# Fitting a nanobody to an antibiotic biosynthesis monooxygenase

The target, an antibiotic biosynthesis monooxygenase from Sphingomonadaceae, possibly a single domain of it: MKIVIARAQVISDMREVFVGAAGACVAATRREPGCLAYDMYESLTEPGVFVAVEQWESEVAIDAHFLLPHTAAFLETAARCVTTPPLIEEYEASERRVR

The starting binder, a 119-residue nanobody: EVQLQESGGGLVQAGGSLRLSCAASGRPVILYTMGWFRQAPGKEREFVAEIDWFLGYTYYADSVKGRFTISRDNAKNTVYLQMNSLKPEDTAVYYCAAKNTYDDEWEYWGQGTQVTVSS

Structure prediction before any mutation:
Amino acid sequence: MKIVIARAQVISDMREVFVGAAGACVAATRREPGCLAYDMYESLTEPGVFVAVEQWESEVAIDAHFLLPHTAAFLETAARCVTTPPLIEEYEASERRVR
Amino acid sequence: EVQLQESGGGLVQAGGSLRLSCAASGRPVILYTMGWFRQAPGKEREFVAEIDWFLGYTYYADSVKGRFTISRDNAKNTVYLQMNSLKPEDTAVYYCAAKNTYDDEWEYWGQGTQVTVSS
């Protein structure tokens, strides 16, 4: 199981544009094969900092996600909303425990 | 895994121009930084230019600024190095490389293409 954490600093004037595109991307991504969880959050203490928290069955599912039209549309919009490339970290999870 | 394949090397006279291409395949490169390095005989591999794929920001070694231009074509998944005003000192094997934008280490490398600039 893969966990993805993606962080972006969104330009304040572009927040509404980013949030709209992000919401559409979340809705579409949750329907993808191999997507176990996907949502985006704004930092409580750093306005404009958004984090996606994602769970995927495999790296193959993540790679397929990056090739889909809704992902391309979101990334094209996101490129207009940030001044630095997003930081994306990928983790291999050996075990998931619900507490 | 990202695979990189360079092309476009060759022999050119000093003052001439040459365009190198680097085709990327295997995994999506939209979140990668792509770069060009070169290695002359008896010297260490040196940085030439890089481009962040997502935003298109570029950076150049001082020795090539104003003469070389790095660019990308999203549709072809390809990075280019346009080399103008070539000098004999530019003679080297040119390597395409890729890394995650925030990593310090270049993870993927092509096989290299020879550029020879004759006087």

The target site spans helical residues, including acidic Glu59 and Asp63 and nonpolar Phe66, Leu75, Ala78 and Ala79, a loop from Val82 to Pro86, and strand residues Leu87, Ile88 and Glu90. The nanobody reaches it with its binding loops, CDR1, CDR2 and CDR3. Numbering is sequential along each chain and follows no antibody scheme.

All structures and binding effects here are computed, not measured. Each design edits the running best, which begins as the starting binder.

## 1. L31V/L55E

What happens when the binder's Leu31 in CDR1 shrinks and Leu55 in CDR2 turns acidic? The modelled interaction gets weaker, and no reliable pose emerges. Leu31 originally rests against target Phe66 and Ile88, and Leu55 against target Ala79, Thr83, Thr84 and Pro85. Glutamate finds no positive partner in that patch, a plausible cost, though the valine may contribute.

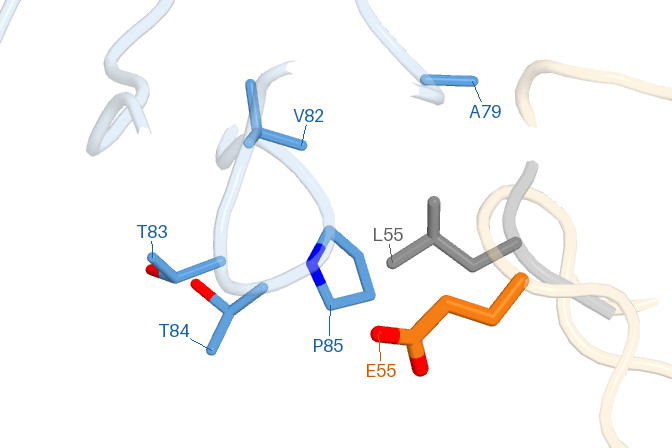
L55E is shown beside target Ala79 and Val82 to Pro85, with the old side chain gray, the new one orange and target residues blue. Throughout, dashed lines are the polar contacts of just the one model drawn; the description keeps to bonds found in a majority of the models.

## 2. L31F/L55V

Suppose both positions stay hydrophobic, with 31 larger and 55 smaller? Predicted binding is about the same, and the starting binder remains the running best. Phe31 keeps target Phe66 and Ile88 and adds Pro86, while Val55 retains only target Thr84 and Pro85. The binder's Tyr57 gains target Pro85, but its Pro28 loses target Leu67. Gains and losses may cancel.

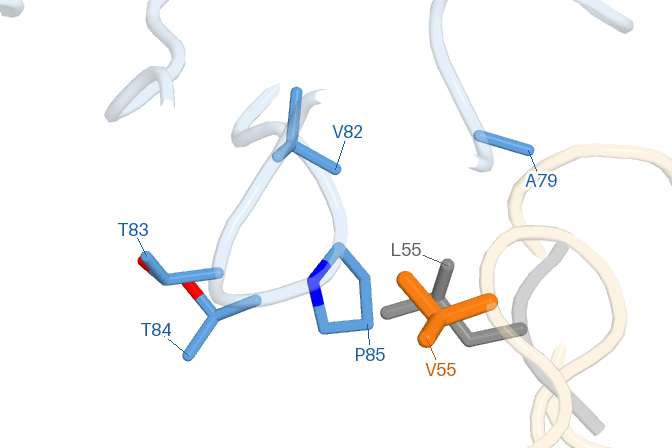
L55V appears with target Ala79 and Val82 to Pro85.

## 3. P28V/Y102L

Can aliphatic side chains replace the rings of Pro28 in CDR1 and Tyr102 in CDR3? This design is less likely to bind, by the model, and its placement is uncertain. Pro28 lies against target Asp63, Phe66 and Leu67. Tyr102 covers target Pro85 and Leu87 and hydrogen-bonds to the Pro85 backbone. Valine gives up proline's rigidity and leucine has no hydroxyl, so either loss could matter.

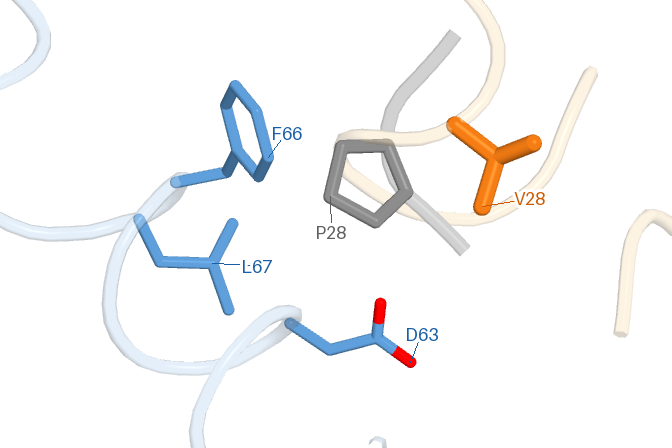
P28V, laid onto the earlier pose, is shown with target Asp63, Phe66 and Leu67.

## 4. D52N/Y102F

How about subtler edits, removing the charge of Asp52 in CDR2 and the hydroxyl of Tyr102? The pair is predicted to impair binding, and leaves no dependable pose. Both original binder residues touch target Pro85. Phenylalanine keeps the ring but has no side-chain hydrogen-bond donor for that backbone, a reasonable suspect that cannot be separated from the asparagine.

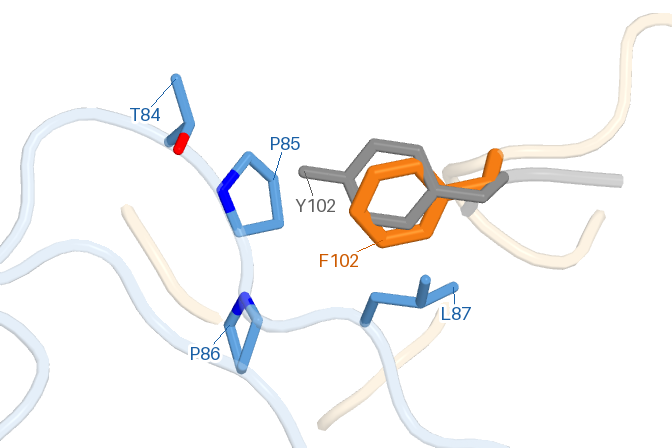
Y102F is drawn beside target Thr84 to Leu87.

## 5. L31F/L55R

What if phenylalanine at 31 comes with a long, positive arginine at 55? The modelled interaction holds roughly level, and the running best stays. The pose shifts, however. Phe31 leaves target Phe66 and Ile88 for Ala78, Ala79, Val82, Pro85 and Pro86, while Arg55 makes no lasting contact. The ring seems to take over some of the surface that Leu55 covered.

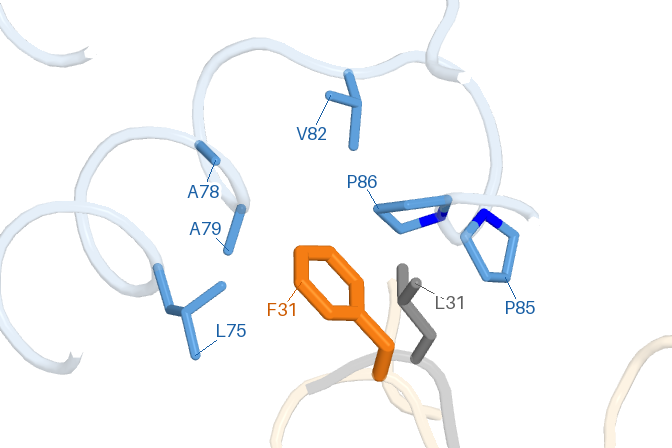
L31F is shown with target Leu75, Ala78, Ala79, Val82, Pro85 and Pro86, the old binder laid onto the new pose.

## 6. I30E/F54W

Is there room for an acid at Ile30 in CDR1 and a larger ring at Phe54 in CDR2? Predicted binding falls sharply, with no convincing pose. Ile30 touches target Leu75, and Phe54 nestles among target Leu75, Ala78, Ala79 and Pro86. Burying a charge against leucine is usually costly, and tryptophan may crowd the space between helix and loop.

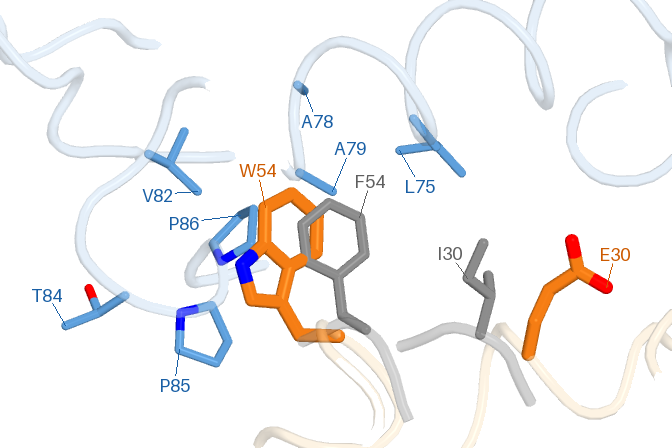
F54W and I30E appear with target Leu75, Ala78, Ala79 and the loop around Pro85.

## 7. V29L/L31A

What comes of enlarging Val29 and trimming Leu31, both in CDR1? The modelled interaction gets stronger, and this design becomes the running best. Position 29 has no consistent target contact before or after. Ala31 keeps target Ile88 but releases Phe66, which the binder's Ile30 now reaches, while its Pro28 loses target Leu67. The loop may settle more comfortably, though neither edit can be credited alone.

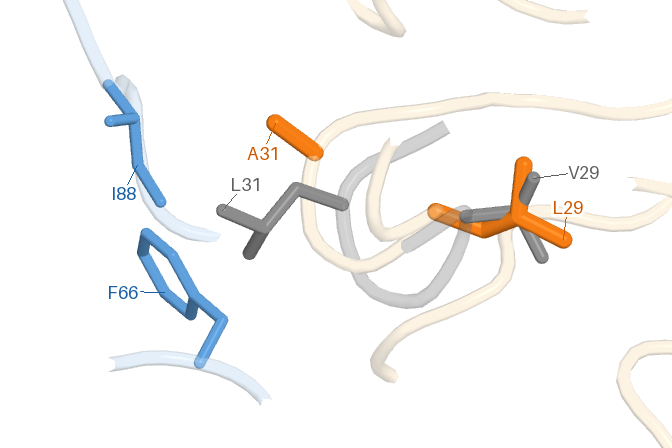
L31A and V29L are shown with target Phe66 and Ile88.

## 8. L55Y/Y57F

How does CDR2 respond to tyrosine at 55 and phenylalanine at 57? This design is far less likely to bind, by the model, and cannot be placed reliably. In the running best, Leu55 fits against target Ala79 and Val82 to Pro85, and Tyr57 hydrogen-bonds to the target's Thr83 backbone. The edits add bulk to a close fit and remove the likely hydrogen-bond donor beside it.

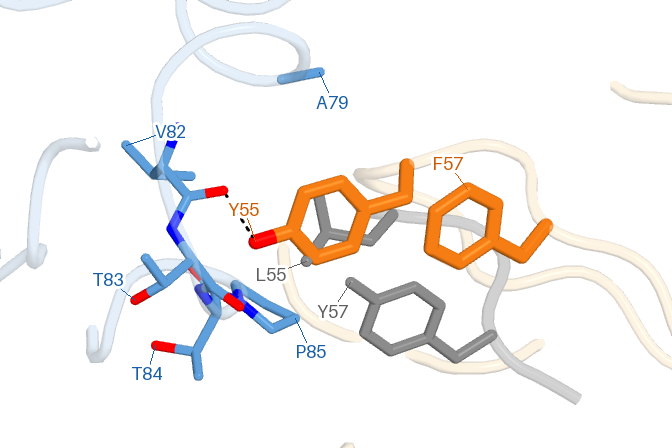
L55Y and Y57F are drawn with target Ala79 and Val82 to Pro85.

## 9. P28W/Y102N

Could a large ring at 28 pair with a small polar residue at 102? The combination is predicted to impair binding. Trp28 keeps target Phe66, trades Asp63 for Val4 and Ile88, and hydrogen-bonds to Glu90. Asn102, however, only grazes target Leu87, losing tyrosine's hold on Pro85, and the binder's Tyr57 loses its bond to target Thr83. The new contacts apparently fail to repay the losses along the target loop.

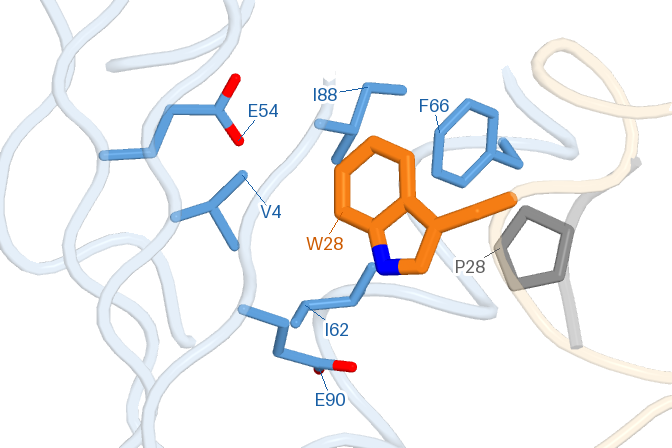
P28W is shown with target Val4, Glu54, Ile62, Phe66, Ile88 and Glu90, the old binder laid onto the new pose.

## 10. R27E/F54H

What follows from reversing the charge of Arg27 in CDR1 and putting histidine at 54? The modelled interaction gets much weaker, and no trustworthy pose remains. Arg27 forms salt bridges with target Glu59, Asp63 and Glu90, which should repel a glutamate. Histidine also brings polarity to the nonpolar target surface around Leu75 and Pro86 that Phe54 covers.

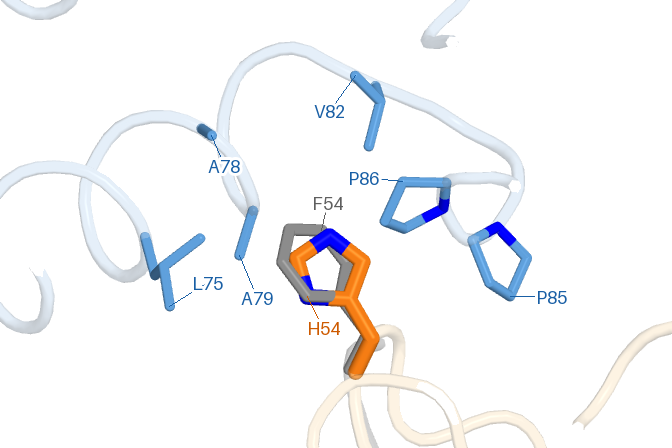
F54H, laid onto the earlier pose, appears with target Leu75, Ala78, Ala79, Val82, Pro85 and Pro86.

## 11. I30V/F54M

Is staying hydrophobic enough at 30 and 54? By the model, this design is less likely to bind. Val30 still touches target Phe66 and Leu75, and Met54 keeps target Leu75, Ala78, Ala79 and Pro86, dropping only Pro85. Such similar contacts explain little, although a shorter branch and a flexible chain may fill the space less well.

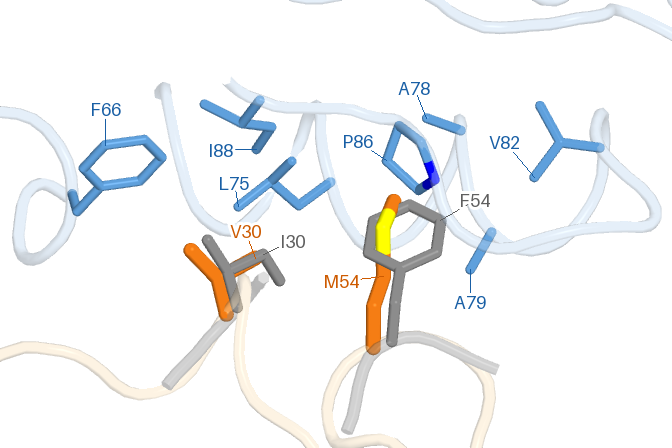
F54M and I30V are shown with target residues including Phe66, Leu75, Ala78, Ala79 and Pro86.

## 12. D52S/Y102F

What if a small serine at 52 accompanies phenylalanine at 102? Predicted binding drops steeply, and the pose becomes uncertain. As in design 4, the binder loses both an acid and a hydroxyl next to target Pro85. The repeat is consistent with Tyr102's backbone hydrogen bond mattering, but both designs also neutralize position 52.

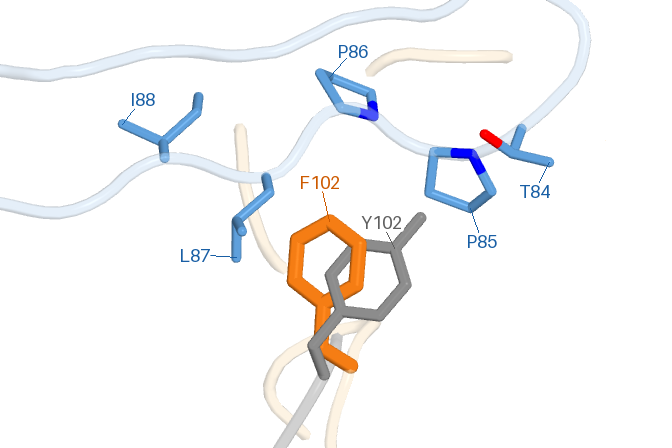
Y102F appears with target Thr84 to Ile88.

## 13. R27Y/F54Y

How does tyrosine fare at both 27 and 54? The edits are predicted to impair binding severely. Tyr27 makes no stable contact, so the salt bridges to target Glu59, Asp63 and Glu90 disappear. Tyr54 gains hydrogen bonds to the backbone of target Leu75 and Ala79, but loses Ala78 and Pro85. Whatever those bonds add, it seems too little to offset the missing arginine and altered packing.

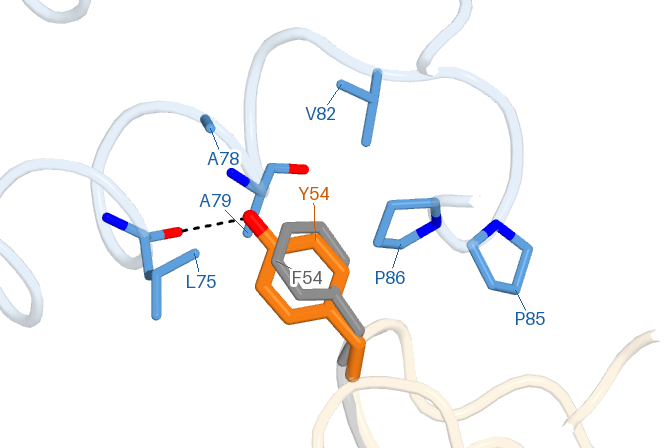
F54Y is drawn with target Leu75, Ala78, Ala79, Val82, Pro85 and Pro86.

## 14. I30V/L55D

What about valine at 30 with a short acid at 55? The modelled interaction becomes far weaker, without a credible pose. Ile30 normally spans target Phe66 and Leu75, contacts that valine keeps in design 11. That casts more suspicion on Asp55, which would bring charge to the uncharged target patch of Ala79 and Val82 to Pro85, echoing design 1.

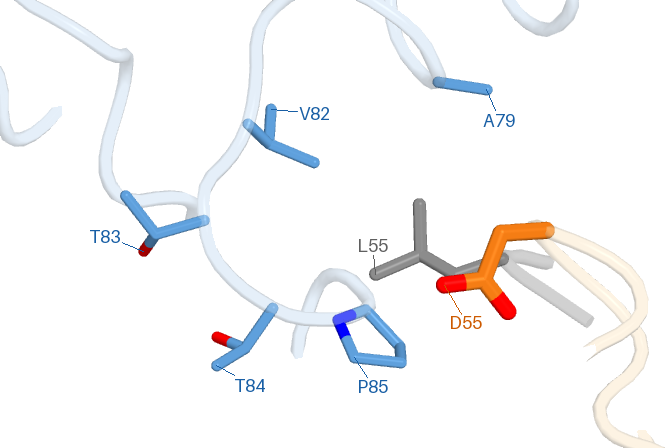
L55D is shown beside target Ala79 and Val82 to Pro85.

## 15. D52Y/L55F

Can CDR2 carry aromatic rings at both 52 and 55? The resulting design is much less likely to bind, by the model, and its position is unresolved. The binder's Asp52 and Leu55 both meet target Pro85, so enlarging them together may crowd the target loop. Design 8 also fares poorly with a ring at 55, likewise alongside another edit.

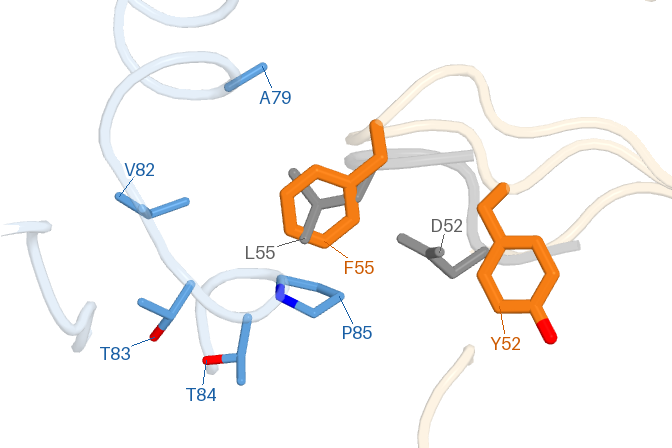
L55F and D52Y appear with target Ala79 and Val82 to Pro85.

## 16. D52E/E105D

What happens when the acid at 52 lengthens and the one at 105, in CDR3, shortens? The exchange is predicted to improve binding, and joins V29L/L31A in the running best. Glu52 touches target Pro85 just as aspartate does, and neither residue at 105 holds a target contact. The contacts do not explain the gain or show which edit supplies it.

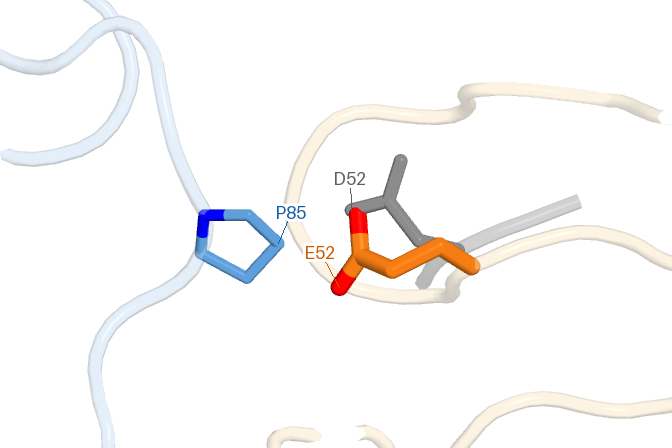
D52E is drawn next to target Pro85.

## 17. M34L/N100G

Does it matter if Met34 in CDR1 becomes leucine and Asn100 in CDR3 becomes glycine? The modelled interaction strengthens, and both edits are carried into the running best. Position 34 stays clear of the target, and glycine gives up asparagine's faint contact with target Ile88. Any benefit is probably indirect, perhaps through internal packing or backbone freedom near the binder's Tyr102.

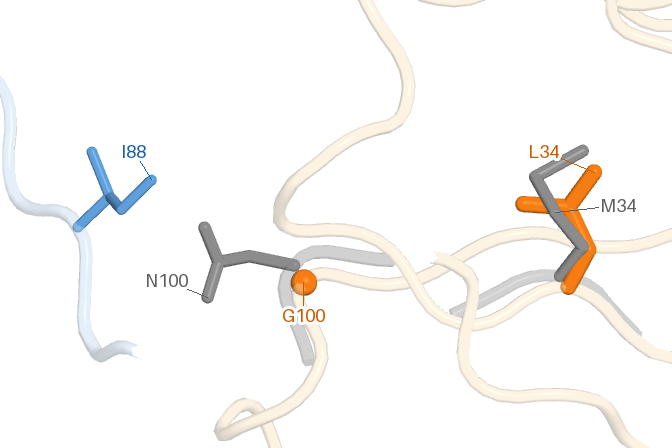
N100G and M34L are shown with target Ile88.

## 18. G26M/F54L

What if Gly26 in CDR1 gains a side chain while Phe54 becomes leucine? Predicted binding is greatly impaired, and the running best stands. Met26 turns a glancing contact with target Asp63 into a firmer one, but the pose shifts. Leu54 keeps target Ala79 and moves from Leu75, Ala78 and Pro86 to Val82, Thr84 and Pro85, while the binder's Ile30 loses target Phe66. Either edit could drive the rearrangement.

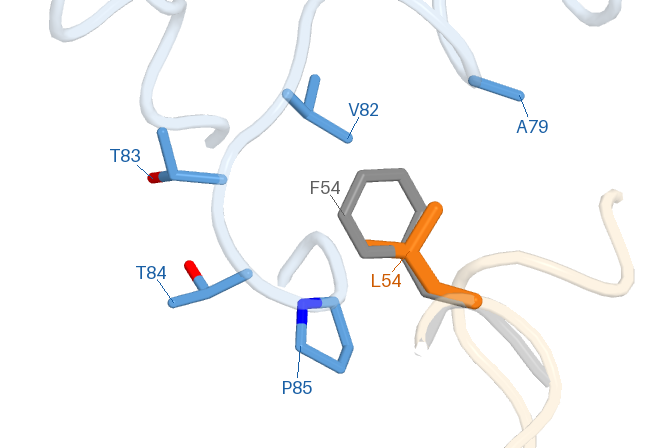
F54L is shown with target Ala79 and Val82 to Pro85, the old binder laid onto the new pose.

## What this target wants

The best design overall is design 17, carrying V29L/L31A/M34L/D52E/N100G/E105D. It is predicted to bind far better than the starting nanobody, with moderate confidence in its interface.

Its sequence: EVQLQESGGGLVQAGGSLRLSCAASGRPLIAYTLGWFRQAPGKEREFVAEIEWFLGYTYYADSVKGRFTISRDNAKNTVYLQMNSLKPEDTAVYYCAAKGTYDDDWEYWGQGTQVTVSS

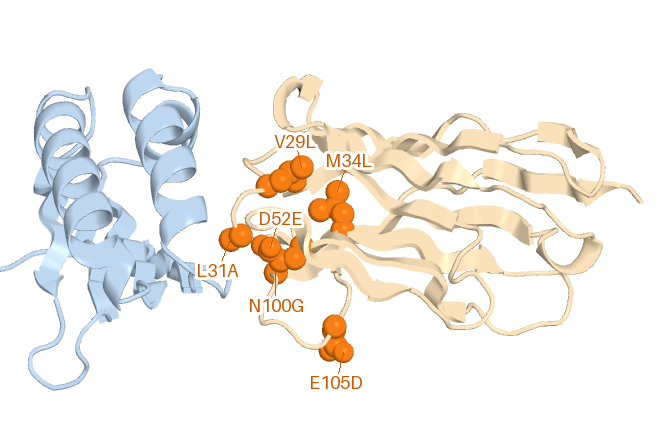
The whole final complex shows the target in pale blue and the binder in pale orange, with side chains that differ from the start as orange spheres.

Because every design pairs its edits, preferences at single positions are inferences. In the binder's CDR1, the predictions favor positive Arg27 against target Glu59, Asp63 and Glu90, compact Pro28 by target Phe66, and hydrophobic Ile30 across target Phe66 and Leu75. Position 31 is more accommodating: alanine beside target Ile88 belongs to an improved design, and phenylalanine is tolerated.

In CDR2 and CDR3, they favor Phe54 between target Leu75 and Pro86, Leu55 against the target loop, and an acid at 52 alongside Thr101 at target Pro85. Tyrosines at 57 and 102 supply hydrogen bonds to the backbone of target Thr83 and Pro85.

The predictions disfavor designs that replace Arg27, Phe54 or either of those tyrosines, put an acid at 30 or 55, or place a ring at 55. Extra contacts alone do not ensure better predicted binding. The modelled gains come from keeping the main contacts and adjusting the residues around and behind them.